Reading antibody changes against a nitrate reductase

The target is a nitrate reductase from Alphaproteobacteria, possibly just one domain of it. The binder is an antibody Fv, with its heavy and light chains each numbered sequentially.

Target sequence: MKNLFARRAAPGRAAEVKAWVIQHLALTDDDLVTVAELACHEPGCPPVETVVTVHGSDGSRRTWCVHRALADIDEGDVTTALSGD

Starting antibody: VH: DVQLQESGPSLVKPSQTLSLTCSVTGDSVKLGIWSWIRKFPGNRLEYMGYVLSDGSTFYNPSLKSRISITRDTSKNQYYLDLNSVTTEDTATYYCANLMLGYWGQGTLVTVSA VL: DIVLTQSPATLSVTPGNSVSLSCRASQSIRNNLHWYQQKSHESPRLLIKFATTRESGIPSRFSGSGSGTDFTLSINSVETEDFGMYFCQQSSSSPRTFGGGTKLEIK

Predicted structure:
């Protein structure tokens, strides 16, 4: 279990995910994006998943769960989740 | 709406630093991912690096310590510095936001004695 | 680095016919592949993002397919304005890389 506790996403990975979200959703300075890694207990999900929340300047809040650890997430994972088909 | 424009010298001597500016209108360099790409003679494209919303950067390892990408959010510009150039750095240089599909027009930089 | 191999290097086609351009990745990039067109003296133009999603303003005759390592850009009923260079680009791994390109030319 060393990998779960001894390994965490590089500091810049969360910044990349935020940047991908901002560009995909055409957000502005007035919007807040948070990126968190939470335990996932769903079938087929890794032990942790990435959760993205956008707090819009209009008071809206939208949340997406990506079944990928933050260290492993890529741009395609994020854009697929945000497109929500 | 969004326009990117490269500016800088068209001729640089070997061992000097190549410095280019990307001026952005219609969007803010404070947000998103802003890249530099170059196209060599013979149509080979190389992704050089980018700067993120928090000012952090990624650089292609092939360019190692020679490259620096910075930005000035008050001018809505970002910059490329490439140190110690050789004739092999002769290329057309583009600034770009690849996720949004925006590219500058490109600027040819020739490295020649 | 992930190598993207585009084939053929040159593709000659009569306007009105359909073509397929290939891009193969040296390892799985899932759907992190993008297609660009570059005409002479112009900047690259994004056609398809994430293997299959056509960019806004791109004609419906352009389509993308594939995932993993094998990707295809299809052009249905090629028009004279379509001639030029086509590049694939991956964003799965650092550094991001481009394919060597396919030149689409009039037959």
């Amino acid at each position: 279990m060393k990998n779960l506790f001894a390994r965490r996403a590089a500091p810049g990975r969360a910044a990349e995910v935020k940047a991908w979200v901002i560009q995909h959703l055409a957000l502005t300075d007035d919007d807040l994006v948070t990126v968190a890694e939470l335990a996932c207990h769903e079938p087929g999900c890794p032990p942790v998943e990435t959760v993205v929340t956008v707090h819009g300047s209009d008071g809206s809040r939208r949340t997406w769960c990506v079944h990928r650890a933050l260290a492993d997430i890529d741009e395609g994972d994020v854009t697929t989740a945000l497109s929500g088909d | 709406d969004v326009q990117l424009q490269e500016s800088g010298p068209s001729l640089v001597k070997p061992s000097q630093t190549l410095s280019l500016t990307c001026s952005v209108t219609g969007d803010s360099v404070k947000l998103g991912i802003w890249s530099w790409i170059r196209k060599f003679p013979g149509n080979r494209l190389e992704y050089m690096g980018y700067v993120l919303s928090d000012g952090s950067t990624f650089y292609n390892p092939s360019l190692k310590s020679r490259i620096s990408i910075t930005r000035d959010t008050s001018k809505n510009q970002y910059y490329l510095d490439l140190n110690s150039v050789t004739t092999e750095d002769t290329a057309t240089y583009y600034c770009a936001n690849l996720m949004l599909g925006y590219w500058g027009q490109g600027t040819l930089v020739t490295v020649s004695a | 680095d992930i190598v993207l191999t585009q084939s053929p290097a040159t593709l000659s086609v009569t306007p009105g016919n359909s073509v397929s351009l290939s891009c193969r990745a040296s390892q799985s990039i899932r759907n992190n592949l993008h297609w660009y067109q570059q005409k002479s003296h112009e900047s690259p133009r994004l056609l398809i993002k994430f293997a299959t999603t056509r960019e806004s303003g791109i004609p419906s005759r352009f389509s993308g397919s594939g995932s993993g390592t094998d990707f295809t850009l299809s052009i249905n009923s090629v028009e004279t304005e379509d001639f030029g260079m086509y590049f694939c680009q991956q964003s799965s791994s650092s550094p991001r890389t481009f394919g060597g390109g396919t030149k689409l030319e009039i037959k």

The site has two sides. The heavy chain faces a target helix carrying A15, E16, A19, W20, I22 and Q23, plus nearby loop residues such as D29. The light chain faces an acidic patch formed by target D72, D74, E75 and D77, beside R68. All structures here are computed, and so is every verdict on whether binding rises, falls or holds; nothing is measured. Each mutant is compared with the parent, the best design up to that point.

What happens when heavy I33T is combined with light R30K? Heavy I33 rests on target A19 and hydrogen bonds to Q23 through its backbone, while light R30 lies against R68 and forms salt bridges with D74 and D77. The modelled interaction gets weaker, and the mutant has no reliable pose. Threonine offers less nonpolar surface, and lysine may span two carboxylates less well than arginine, but the two effects cannot be separated.

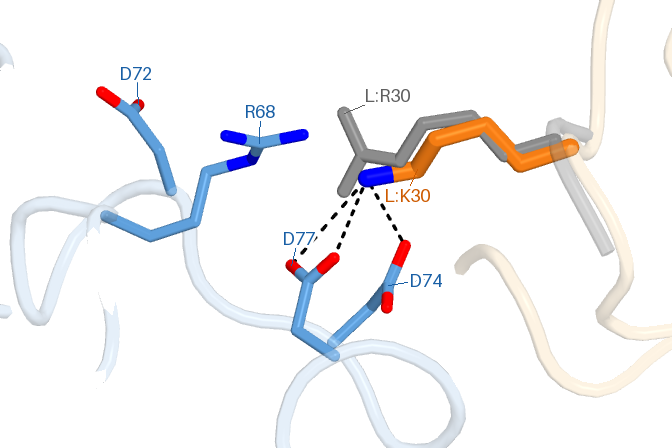
Light R30K near target R68, D74 and D77, with the old side chain gray, the new one orange and target residues blue. In every panel, a dashed line is a polar contact in that particular model; a bond that most other predictions lack is treated as absent in the text.

How does heavy L31D fare? This CDR-H1 leucine lies against target I22 and T28. The change weakens the modelled interaction, and no dependable pose emerges. Aspartate probably suits this spot poorly because it puts a negative charge beside nonpolar I22 and near acidic D29.

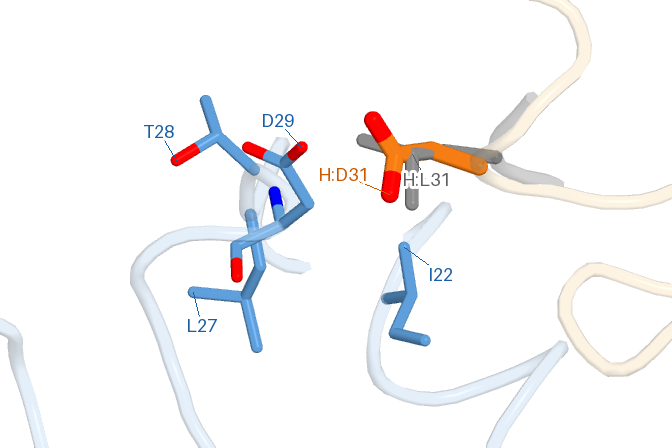
Heavy L31D with target I22, L27, T28 and D29.

What does heavy G32V do? The glycine only grazes target A19, I22 and Q23. The modelled interaction gets stronger, and this mutant becomes the parent. Valine nestles against all three residues, and its backbone hydrogen bonds to Q23. Although heavy L31 loses its contacts with I22 and T28, filling the space over the helix with a nonpolar side chain seems to more than compensate.

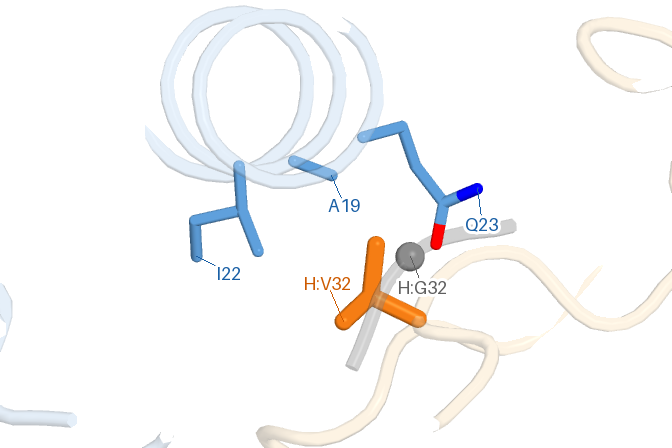
Heavy G32V with target A19, I22 and Q23.

What about heavy V32L at the same position? Valine covers target A19, I22 and Q23. The modelled interaction stays about the same, so valine remains. Leucine makes the same contacts, while heavy I33 gains a backbone hydrogen bond to Q23, heavy L52 leaves A19 and heavy M99 leaves Q23. The spot appears to accept either aliphatic side chain, with no net reward for the extra carbon.

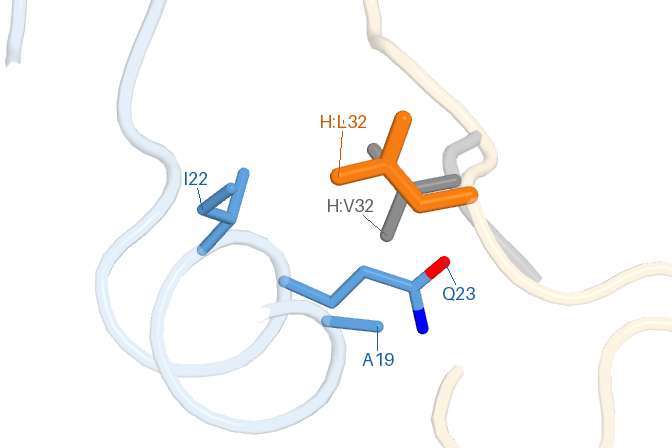
Heavy V32L with target A19, I22 and Q23.

How does the interface respond to light S92H? This CDR-L3 serine just brushes target D74. A stronger modelled interaction results, and the change is carried forward. Histidine hydrogen bonds to D74, and elsewhere light K49 gains a salt bridge with E75. The longer side chain probably brings a hydrogen bond donor within reach of a carboxylate that serine could hardly contact.

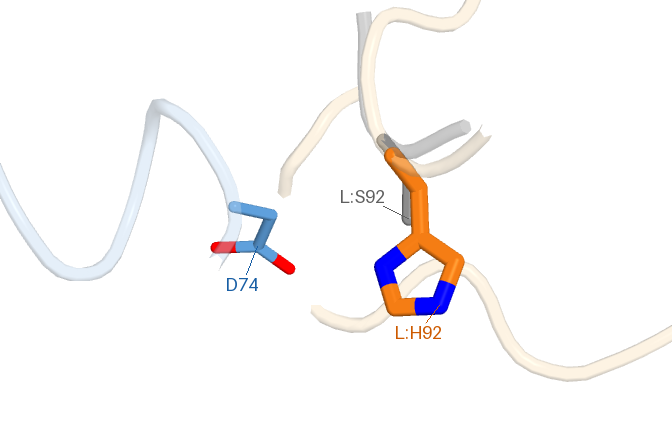
Light S92H with target D74.

What follows from light N31L? The asparagine, in CDR-L1, makes only faint contact with target G76 and T80. The modelled interaction gets much weaker. Leucine finds no lasting contact, and the bridge from light K49 to E75 disappears. The contacts hardly explain so large a drop; perhaps asparagine helps shape the loop between light R30 and N32, which both engage the acidic patch.

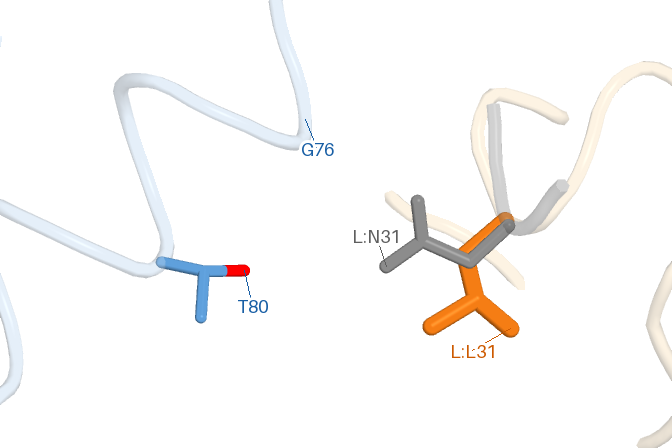
Light N31L with target G76 and T80.

What comes of pairing heavy S53K with heavy M99Q? S53 has no consistent target contact, whereas M99, in CDR-H3, lies against target W20, Q23 and H24. Together they make the modelled interaction weaker. K53 reaches target D29 and hydrogen bonds to its backbone, while Q99 meets I22 and Q23 and hydrogen bonds to the backbone of L27. The pose shifts, and heavy V32 and N97 lose contacts with Q23. The new bonds may come at the expense of the original fit on the helix.

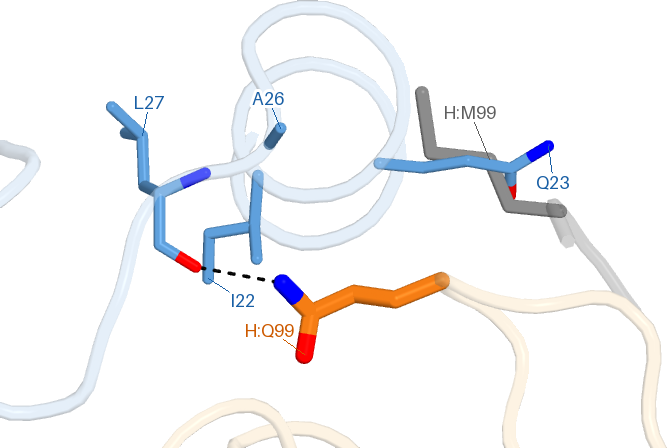
Heavy M99Q in an overlay with target I22, Q23, A26 and L27.

And what of heavy M99Q alone? Again the methionine starts against target W20, Q23 and H24. The modelled interaction is essentially unchanged, and the parent stays. Glutamine touches I22 and hydrogen bonds to the backbone of L27, apparently an even trade. The light K49 bridge to E75 is also lost, which suggests it is dispensable. Suspicion for the previous mutant now falls on S53K or the combination.

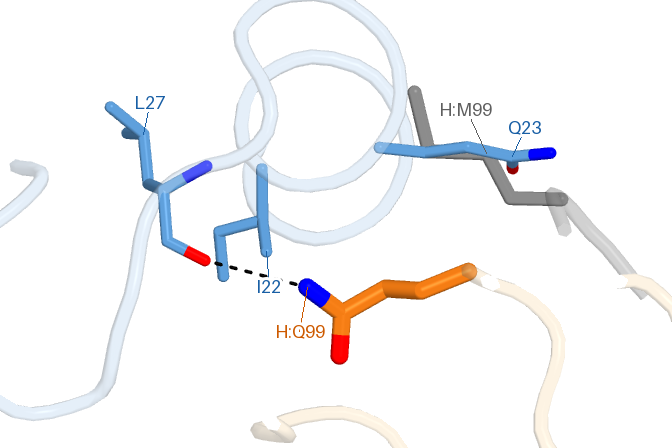
Heavy M99Q in an overlay with target I22, Q23 and L27.

What if heavy M99Q is paired with heavy S56I? S56, in CDR-H2, skims target A15, and M99 has its contacts with W20, Q23 and H24. The modelled interaction gets stronger, and both changes enter the parent. I56 only brushes G12 and A15, Q99 only brushes Q23 and E75, and the light K49 bridge is lost. However, heavy F58 now settles against target G12 and E16. Since M99Q alone is neutral, isoleucine or the pairing likely helps, perhaps by seating CDR-H2 at the start of the helix.

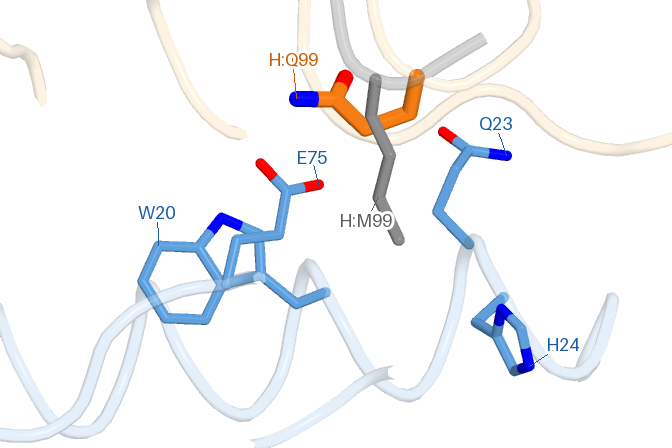
Heavy M99Q with target W20, Q23, H24 and E75.

How do heavy S53K and light S94P work together? Neither serine has a regular contact with the target. The modelled interaction is far weaker. K53 forms a salt bridge with target D29 and P94 touches R13, but heavy K30 loses both its own bridge to D29 and its backbone hydrogen bond to Q23, and heavy F58 leaves E16. The new lysine may simply displace the existing one, though proline could also distort CDR-L3.

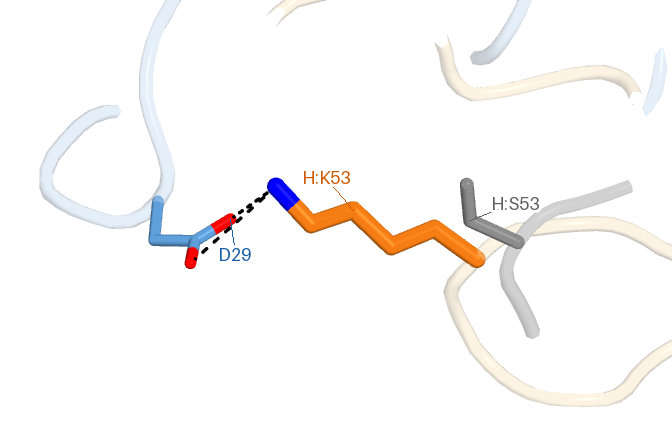
Heavy S53K with target D29.

What is the effect of light N32D? The asparagine lies against target D74 and hydrogen bonds to it and to the backbone of G76. The modelled interaction weakens sharply, with no trustworthy pose. Aspartate has nearly the same shape, but it lacks the amide donor and places a negative charge beside D74 and E75, which probably repel it.

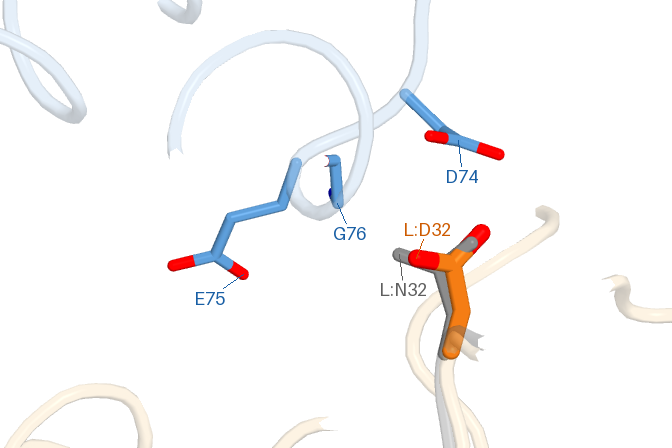
Light N32D in an overlay with target D74, E75 and G76.

Where does heavy S53K lead when joined by light S91R? In the parent, heavy S53 has no steady partner and light S91 makes slight contact with target E75. The modelled interaction gets weaker. K53 bridges to D29, but R91 only grazes Q23, E75 and G76. The pose moves, heavy V32 leaves A19, and heavy K30 trades its salt bridge and its bond to Q23 for contacts with T28 and the D29 backbone. Either change could be pushing the antibody out of register.

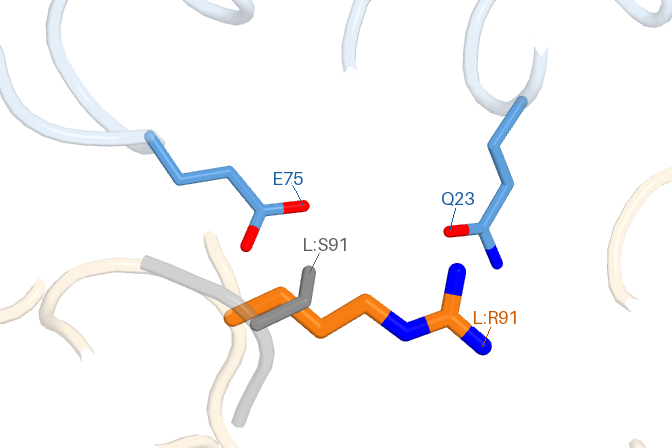
Light S91R in an overlay with target Q23 and E75.

What does light S91R do by itself? The serine, as before, sits at the edge of target E75. Here the modelled interaction becomes much weaker. Arginine forms no salt bridge, the pose shifts again, and heavy K30 and V32 lose the same contacts. A positive charge near E75 looks attractive, but this side chain is probably too bulky for a spot where the two antibody chains meet over the target.

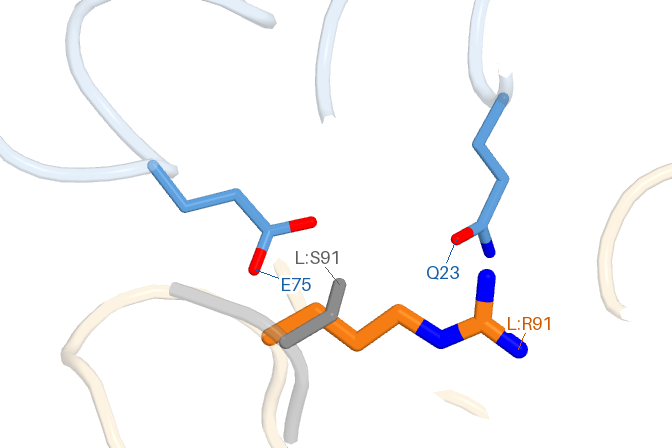
Light S91R alone, in an overlay with target Q23 and E75.

And heavy S53K by itself? The serine it replaces makes no sustained target contact. The modelled interaction falls off steeply, and the mutant cannot be placed with confidence. Every mutant carrying this lysine fares worse than its parent, even when it reaches D29, perhaps because heavy K30 already serves that residue. The effects do not add up simply: S53K and light S91R each cost more alone than together, which the contacts do not explain.

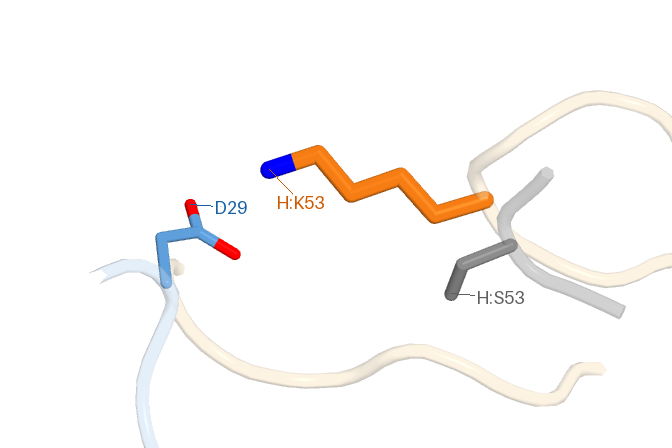
Heavy S53K in an overlay with target D29.

How does the target receive heavy Y50R with heavy L52D? Y50 hydrogen bonds to target E16, and L52 covers A15 and A19. The modelled interaction gets far weaker, leaving no credible pose. Arginine could in principle pair with E16, but aspartate would bring a charge onto two alanines and close to that same glutamate. Neither change is isolated, so the blame remains uncertain.

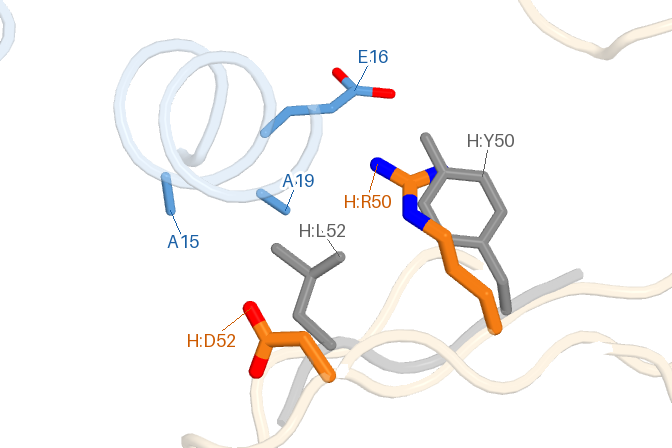
Heavy Y50R and L52D in an overlay with target A15, E16 and A19.

What does heavy L52F bring? The leucine sits over target A15 and A19. A much weaker modelled interaction follows. Phenylalanine touches more of the helix, adding K18 and I22, yet heavy K30 loses its bridge to D29, and both K30 and V32 lose their backbone hydrogen bonds to Q23. The larger ring probably wedges CDR-H1 out of position.

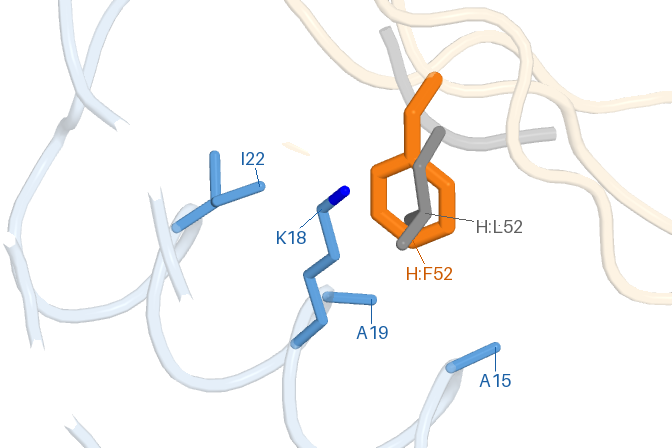
Heavy L52F in an overlay with target A15, K18, A19 and I22.

The best design overall carries heavy G32V, S56I and M99Q with light S92H. Its modelled interaction is far stronger than that of the starting antibody, and its predicted interface is moderately confident.

Final antibody: VH: DVQLQESGPSLVKPSQTLSLTCSVTGDSVKLVIWSWIRKFPGNRLEYMGYVLSDGITFYNPSLKSRISITRDTSKNQYYLDLNSVTTEDTATYYCANLQLGYWGQGTLVTVSA VL: DIVLTQSPATLSVTPGNSVSLSCRASQSIRNNLHWYQQKSHESPRLLIKFATTRESGIPSRFSGSGSGTDFTLSINSVETEDFGMYFCQQSHSSPRTFGGGTKLEIK

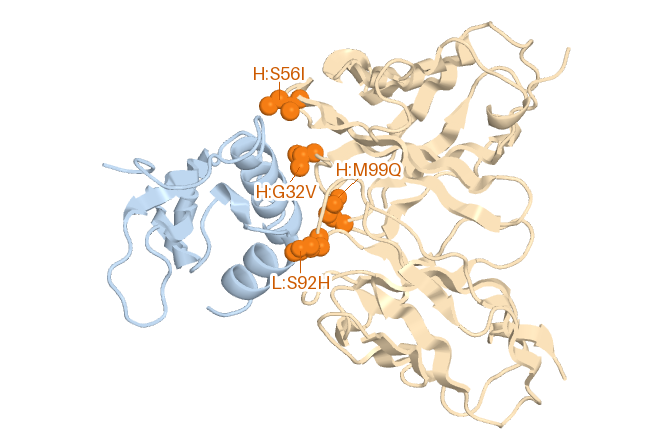
The whole final complex, with the target pale blue, the antibody pale orange and side chains that differ from the start as orange spheres.

On the target's A15 to Q23 helix, the predictions favor medium-sized aliphatic side chains: valine or leucine at heavy 32, isoleucine at heavy 33 and leucine at heavy 52. Polar anchors surround them, with heavy Y50 bonding to E16, heavy N97 and the CDR-H1 backbone to Q23, and heavy K30 to D29. Heavy F58 covers G12 and E16 in the design carrying I56, while heavy 99 accepts methionine or glutamine.

On the acidic patch, the predictions favor donors and well-placed positive charges: light R30 for D74 and D77, light N32 and H92 for D74, and light R96 for E75, with light F50 lying across E75, G76 and T79. They disfavor aspartate at heavy 31 or light 32, leucine in place of light N31, an aromatic ring at heavy 52, and long basic side chains at heavy 53 or light 91, where a nearby target acid does not make up for disturbing the existing fit.